The starting design is a small binder that lays its fourth strand along a strand of the target, a protein annotated as an MFS transporter from a Gammaproteobacteria bacterium.

Target sequence: MSIIVVVRKGGQAAIAADTLQSDDSLMLRAHHVRNHKKIMQLDENYLGLAGWAASQDIMESVIRNHKAQLDFSDRSTIFETMRRLHSIIKTDYHVDTNEEKDQPVESSQLSMLVANPQGIFEVDSYRTVSEYEKFWALGSGRNIALGAMHTLYDRLDSAAEIASGGVDAACEFDDGCALPANVFTISLK

Starting binder sequence: RRRRLYVYEDDDDDGDVTVYYYYDDDGDGDYYYLVIERQEPYGKESHVYRYPADPDFRPPRRRR

Folding the sequences together gives this model.
């Protein structure tokens, strides 16, 4: 349970996330755990992971051990990076590649949003890569965040403020999301 | 939407940290926000907290 959002506006990109972790009915809030961040950094790239909590540990290990093979700079390089990572994730991290019945390809079980100087992107668990014009969201709070950012986008000048507003709205109504929010802002090229 | 910005000017013992508050709707909103903002090599990182508004609350101010 989580909310991750990306926004681009005014020559800037923002990525934001909540800080709630859930263990069944237990809430692990930001002050209960030392690492309350859901967003990882790889040089100029910010990766927000949604879904399974172990995905953060897997991606941290992948970044540490396979950095030279990682290029998240644009839509096509993200796809090629995720294609290469799939074998590593399956073989070395023992991720179950079955996500649903009758799936056309193996799943990496990774869903993430990416913000970098080239734009804002989504990678789904089947490695489809999308580049977004304005904003997007992942996680249990995504529908709430999308609705909020839709109404905020033409009213606020700052990508960071729009992203914060999306996360704030999700945290108000989704029981899998909680403040404080972490927000990263970078300049677009 | 109108926001009031109150900048809590901190000593820069962290160097690139700014702490500020803001209210929603000219201070008539239900909440105020605390933002702790840090400069990073490629951009900015912020932590955003939300608290119930108090009509009598004045944000802390630095005098210098």
């Amino acid at each position: 349970m989580s909310i991750i959002v990306v926004v681009r506006k005014g020559g800037q990109a923002a990525i934001a996330a909540d800080t709630l972790q859930s263990d069944d009915s237990l809430m692990l809030r930001a002050h209960h755990v030392r690492n309350h961040k859901k967003i990882m950094q790889l040089d100029e790239n910010y990766l927000g992971l949604a879904g399974w909590a172990a995905s953060q540990d897997i991606m941290e290990s992948v970044i540490r051990n396979h950095k030279a093979q990682l290029d998240f700079s644009d839509r096509s390089t993200i796809f090629e990076t995720m294609r290469r990572l799939h074998s590593i994730i399956k073989t070395d991290y023992h991720v179950d590649t079955n996500e649903e019945k009758d799936q056309p390809v193996e799943s990496s079980q990774l869903s993430m949003l990416v913000a970098n100087p080239q734009g804002i992107f989504e990678v789904d668990s089947y490695r489809t890569v999308s580049e977004y014009e304005k904003f997007w969201a992942l996680g249990s709070g995504r529908n709430i965040a999308l609705g909020a950012m839709h109404t905020l986008y033409d009213r606020l000048d700052s990508a960071a403020e729009i992203a914060s507003g999306g996360v704030d709205a999700a945290c108000e109504f989704d029981d899998g999301c909680a403040l404080p929010a972490n927000v990263f802002t970078i300049s677009l090229k | 939407r109108r926001r009031r910005l109150y900048v809590y000017e901190d000593d820069d013992d962290d160097g690139d940290v700014t702490v500020y508050y803001y209210y929603d709707d000219d201070g008539d909103g239900d909440y105020y926000y605390l933002v702790i903002e840090r400069q990073e090599p490629y951009g900015k990182e912020s932590h955003v907290y939300r608290y119930p508004a108090d009509p009598d609350f004045r944000p802390p101010r630095r005098r210098r």

Binder K44, S46 and V48 pair backbone to backbone with target T185, V183 and A181. Binder E45 and R50 form salt bridges from the same strand, while R3 and Y33 reach the target's helical E161 and D168. All structures and shifts in binding here come from calculation, not experiment. Each variant is built on the reference, the best design so far.

The first variant changes Y to H at position 31, which grazes target E172, and K to N at position 44, which pairs with target T185. It is predicted to bind far worse, and no reliable pose emerges. Asparagine tends to suit strands poorly, which may matter, but either change could be responsible.

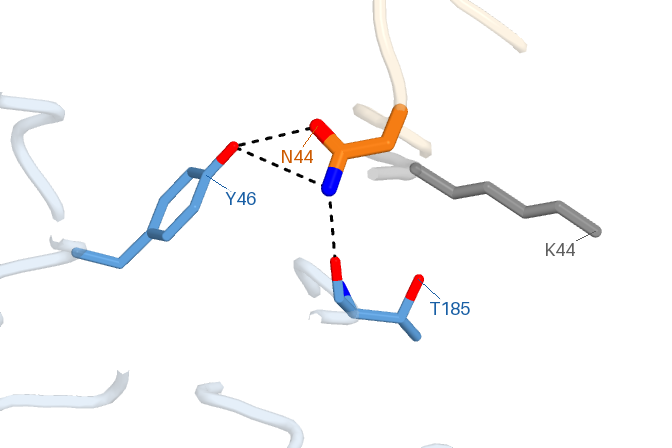
K to N at position 44 near target Y46 and T185, with the old side chain gray, the new one orange and target residues blue. Only one of the repeated predictions is pictured each time, with dashes for its possible hydrogen bonds; the discussion ignores those that don't recur across predictions.

Next come K to T at position 44, again opposite target T185, and H to W at position 47, where histidine hydrogen bonds to target N182. The pair is predicted to bind better and becomes the reference. T44 keeps the backbone pairing, W47 spreads over target T19, H36, K37, P180, A181 and N182, and binder E45 gains a hydrogen bond to N182. The broad ring probably buries more surface and threonine favors strands, though their effects are not separated.

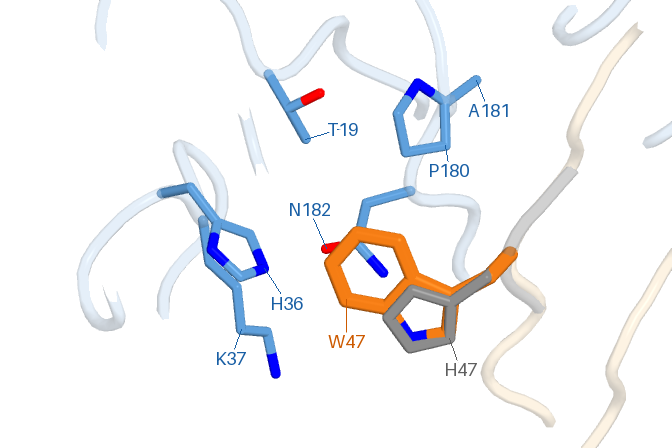
H to W at position 47, with target T19, H36, K37 and P180 to N182.

Another variant combines Y to I at position 33, G to L at position 43, E to D at position 45 and R to I at position 50. Binder Y33 hydrogen bonds to target D168, G43 skims target I186 and its neighbors, E45 bridges to target K37, and R50 to target D168 and E172. The calculation strongly disfavors it and finds no dependable pose. Removing both partners of D168 is a plausible cause.

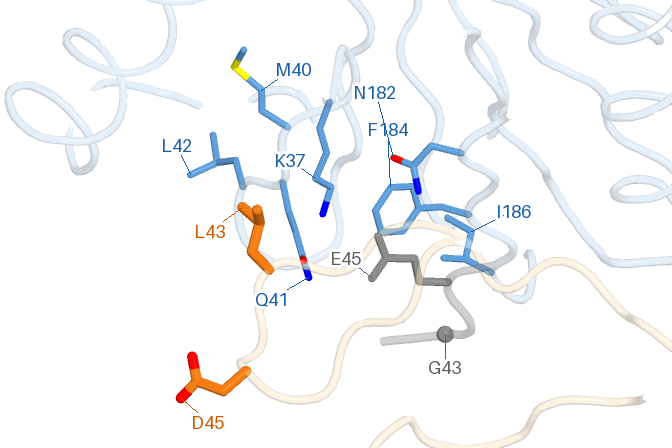
E to D at position 45 and G to L at position 43, overlaid on the reference pose near target K37, N182, F184 and I186.

The changes Y to Q at position 42, E to H at position 45 and S to I at position 46 replace residues touching target D43 and E44, K37, and V183, respectively. Together they are expected to hurt greatly. Q42 keeps its contacts and I46 packs against V183, but H45 lacks the salt bridge, and binder Y33 and W47 lose some packing. The missing charge pair may contribute.

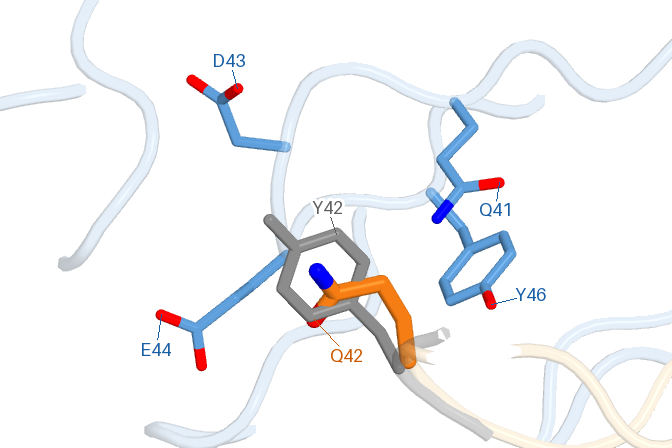
Y to Q at position 42, with target Q41, D43, E44 and Y46.

The next set is R to Y at position 2, E to K at position 45 and Y to M at position 49. Binder R2 has no lasting contact, E45 pairs with target K37, and Y49 rests on target P180. Predicted binding falls sharply, with no trustworthy pose. A lysine facing K37 would turn attraction into repulsion, a likely part of the loss.

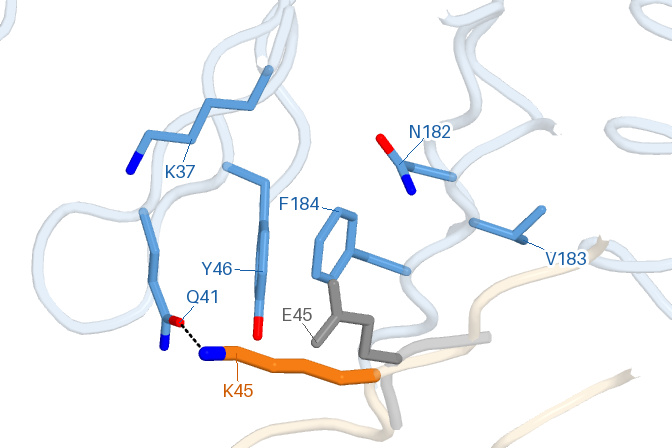
E to K at position 45, with target K37, N182 and F184.

Two binder tyrosines are then replaced: Y to F at position 31, at the fringe of target E172, and Y to V at position 42, against target D43 and E44. Predicted binding is about the same, so the reference stays. F31 makes no lasting contact, V42 settles against target E44, Y46 and I186, and binder Y33 loses its packing on D168. Neither replaced tyrosine appears essential.

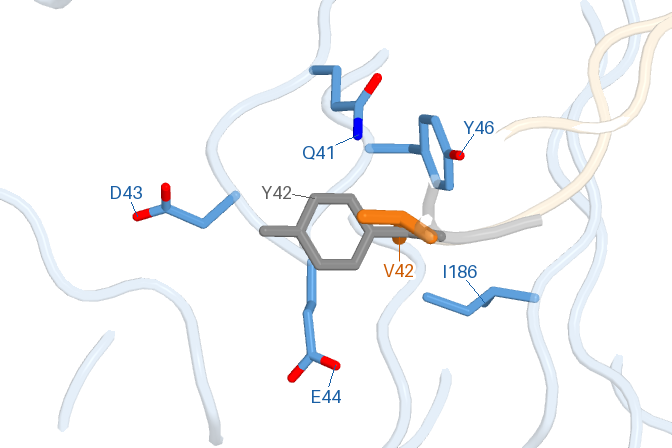
Y to V at position 42, with target D43, E44, Y46 and I186.

The following variant has L to V at position 5, D to E at position 10 and R to E at position 58, none in steady contact with the target. It is favored by the calculation and is carried forward. The new residues also stay clear, but binder R2 now packs against target L156 and R4 bridges to target E161. The effect seems indirect, and the contacts do not reveal which change causes it.

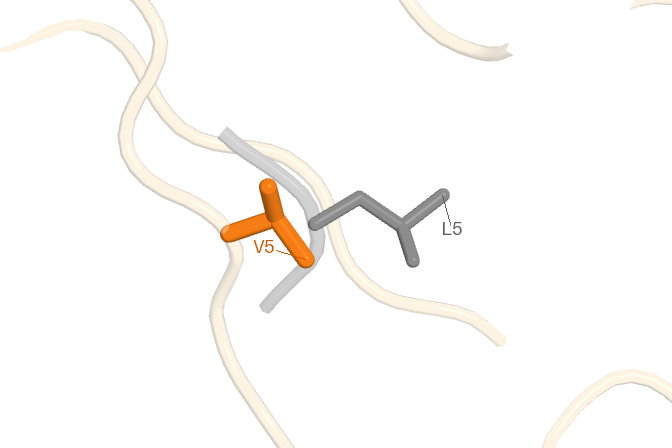
L to V at position 5, with no target residue near enough to draw.

R to M at position 2 and E to I at position 45 come with S to Y at position 46 and V to R at position 48. Binder R2 lies against target L156 and E161, E45 bridges to target K37, and S46 and V48 pair with target V183 and A181. This is predicted to diminish binding severely, leaving no credible pose. Bulky side chains may crowd the strand pairing, and the acid facing K37 is gone too.

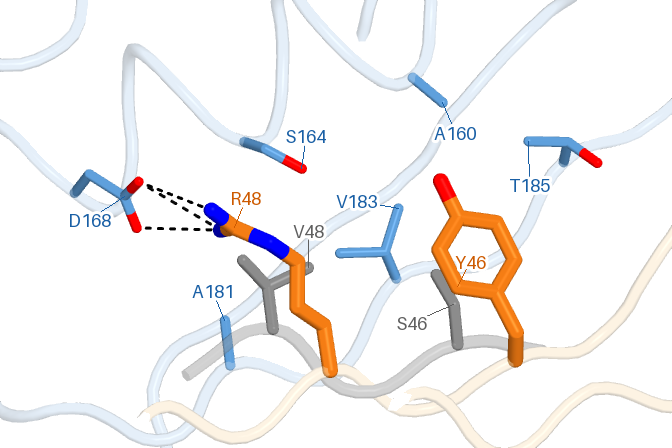
V to R at position 48 and S to Y at position 46, with target S164, D168, A181 and V183.

A further variant changes S to V at position 46 and V to D at position 48, both paired with the target strand, and R to H at position 50, which bridges to target D168 and E172. It is expected to bind much worse, and its placement is uncertain. Adding an acid near D168 while removing the arginine probably suits this negative patch poorly.

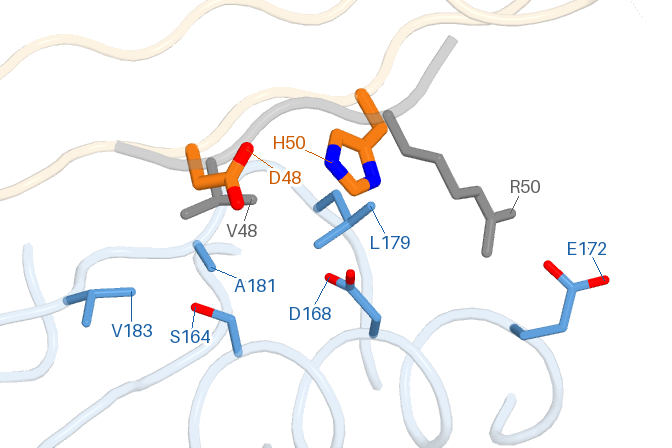
V to D at position 48 and R to H at position 50, with target D168, E172, L179 and A181.

R to K at position 4 alters a partner of target E161, and W to Y at position 47 alters the ring covering target T19, H36, K37, P180 and N182. The calculation sees little difference, and the reference is kept. K4 preserves the salt bridge, while Y47 covers less surface but hydrogen bonds to H36, which may compensate.

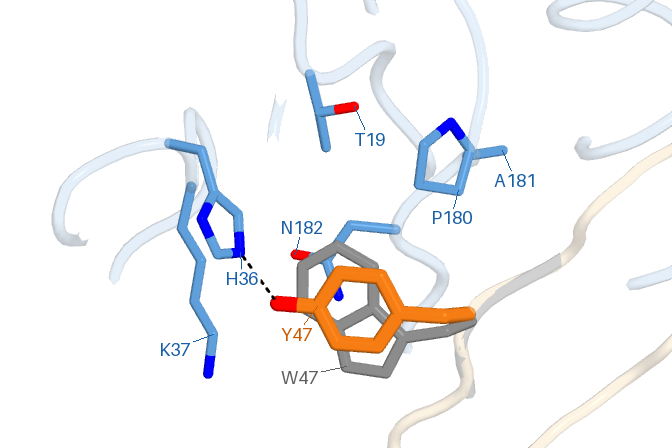
W to Y at position 47, with target T19, H36, K37, P180 and N182.

Next are R to Y at position 1, T to F at position 44, E to P at position 45 and R to F at position 50. Binder R1 brushes target R155, T44 pairs with target T185, and E45 and R50 bridge to target K37 and to D168 and E172. The variant is heavily disfavored, with no convincing pose. Proline likely distorts the strand, and neither it nor phenylalanine can form a salt bridge.

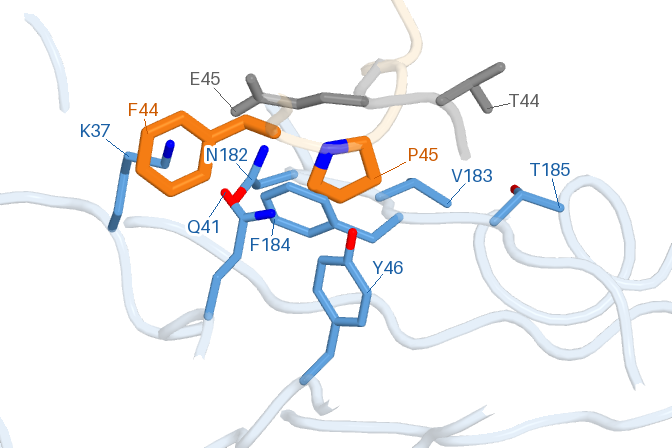
E to P at position 45 and T to F at position 44, overlaid on the reference pose near target K37, F184 and T185.

S to A at position 46, paired with target V183, is tried with D to T at position 54, which has no steady contact. The pair is expected neither to help nor to hurt, and is not kept. A46 retains the pairing and its backbone also bonds to target N182, so the serine hydroxyl seems dispensable.

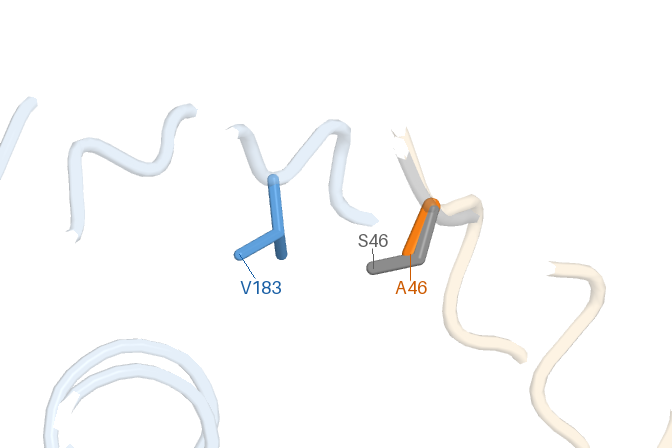
S to A at position 46, with target V183.

Another variant joins R to K at position 4, T to S at position 44 and Y to D at position 49, whose old residues meet target E161, T185 and P180, respectively. It is predicted to bind far worse. S44 and D49 keep those contacts, but K4 loses its bridge, and binder R2 and Y33 let go of target L156 and D168. Since K4 was tolerated earlier, the other changes are likelier causes, perhaps because both residues favor strands less.

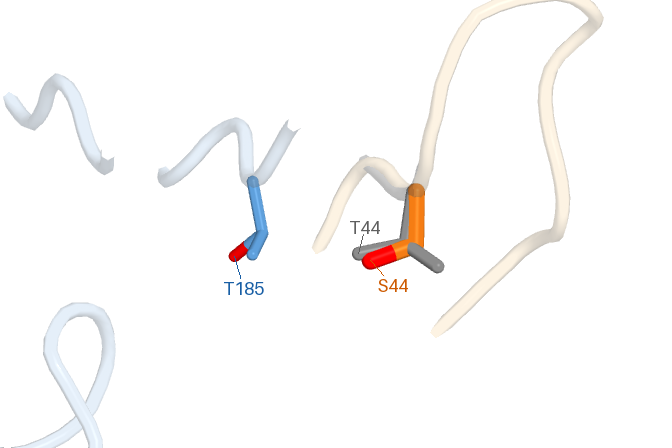
T to S at position 44, with target T185.

Then come Y to L at position 6, G to P at position 29, E to L at position 40 and D to T at position 54, all without steady target contacts. The set is predicted to boost binding and becomes the reference. Only L40 reaches the target, packing against F184. Binder R2 also gains a bridge to target E161, Y42 reaches target I186, and T44 adds hydrogen bonding to target T185. Leucine on an aromatic ring is a plausible gain, though it is not tested alone.

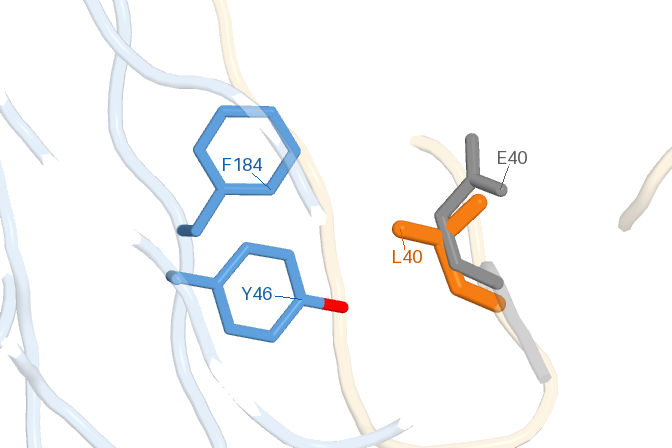
E to L at position 40, with target Y46 and F184.

R to I at position 4, T to Q at position 44 and W to L at position 47 replace a bridge to target E161, hydrogen bonds to target T185 and broad packing around target H36 and P180. The calculation disfavors this by a wide margin. I4 loses contact, Q44 keeps only the backbone pairing, L47 touches only target N182, and binder Y33 releases D168. Leucine probably cannot cover the patch as an aromatic ring does.

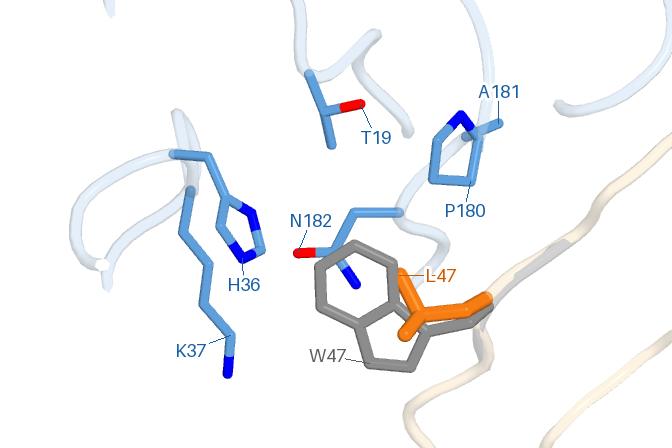
W to L at position 47, with target T19, H36, K37 and P180 to N182.

R to K at position 2, L to V at position 40 and E to D at position 45 shorten side chains that meet target L156 and E161, F184, and K37, respectively. A large drop in binding is predicted. D45 keeps its salt bridge, but K2 loses contact and V40 only grazes target Y46. Binder P41 gains backbone bonds while Y42 and T44 lose contacts, suggesting that shorter reach lets the loop shift.

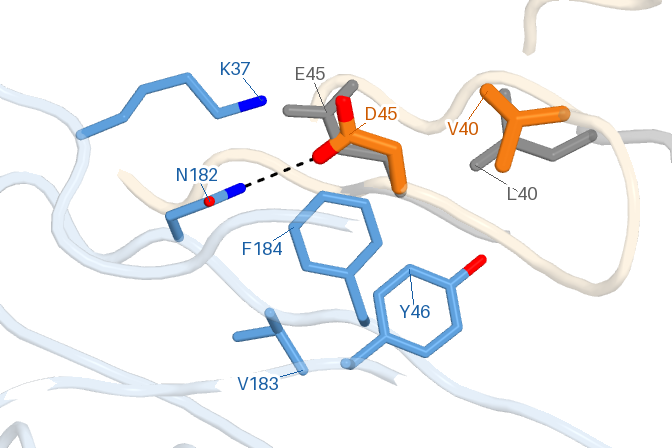
E to D at position 45 and L to V at position 40, with target K37, Y46, N182 and F184.

Y to F at position 22, which skims target E161 and S164, accompanies L to M at position 40, on target F184, and T to V at position 44, bonded to target T185. These changes are expected to hurt. F22 has no lasting contact, M40 leaves F184, and V44 keeps only the backbone pairing. Valine has threonine's shape without its hydroxyl, which may explain part of the loss.

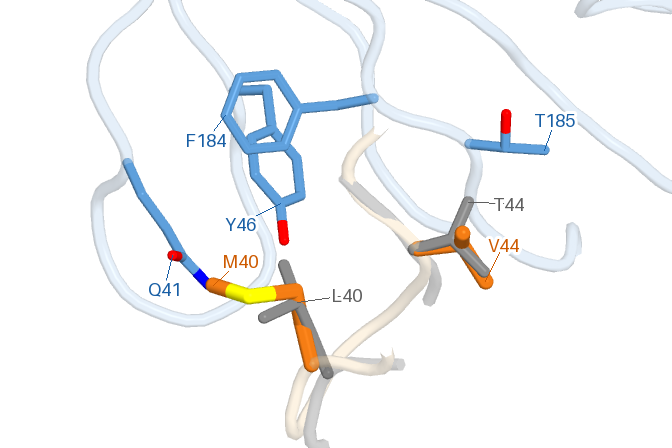
T to V at position 44 and L to M at position 40, with target Q41, Y46, F184 and T185.

The best design overall carries V5, L6, E10, P29, L40, T44, W47, T54 and E58. It is predicted to bind far better than the start, with a confidently modelled interface.

Final binder sequence: RRRRVLVYEEDDDDGDVTVYYYYDDDGDPDYYYLVIERQLPYGTESWVYRYPATPDFEPPRRRR

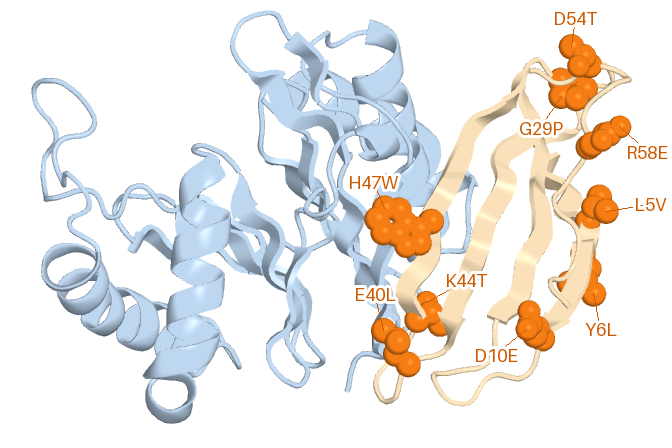
The final complex, with the target pale blue, the binder pale orange and side chains that differ from the start as orange spheres.

The predictions favor a binder strand paired with target A181, V183 and T185. Along it they prefer threonine at binder position 44, serine or alanine at 46, valine at 48, and a large aromatic, tryptophan or tyrosine, at 47 over target H36 and P180. Glutamate at 45 meets target K37, and arginine at 50 meets target D168 and E172. Around the strand, the favored design puts binder L40 on target F184, Y49 on P180, Y33 on D168, and R2 and R4 near E161, while position 42 accepts tyrosine or valine.

The calculations disfavor variants that replace E45 or R50, enlarge position 46, put a charge at 48, or give up the aromatic at 47 or 49 or the leucine at 40. Since changes always come in groups, these preferences for single positions remain inferences.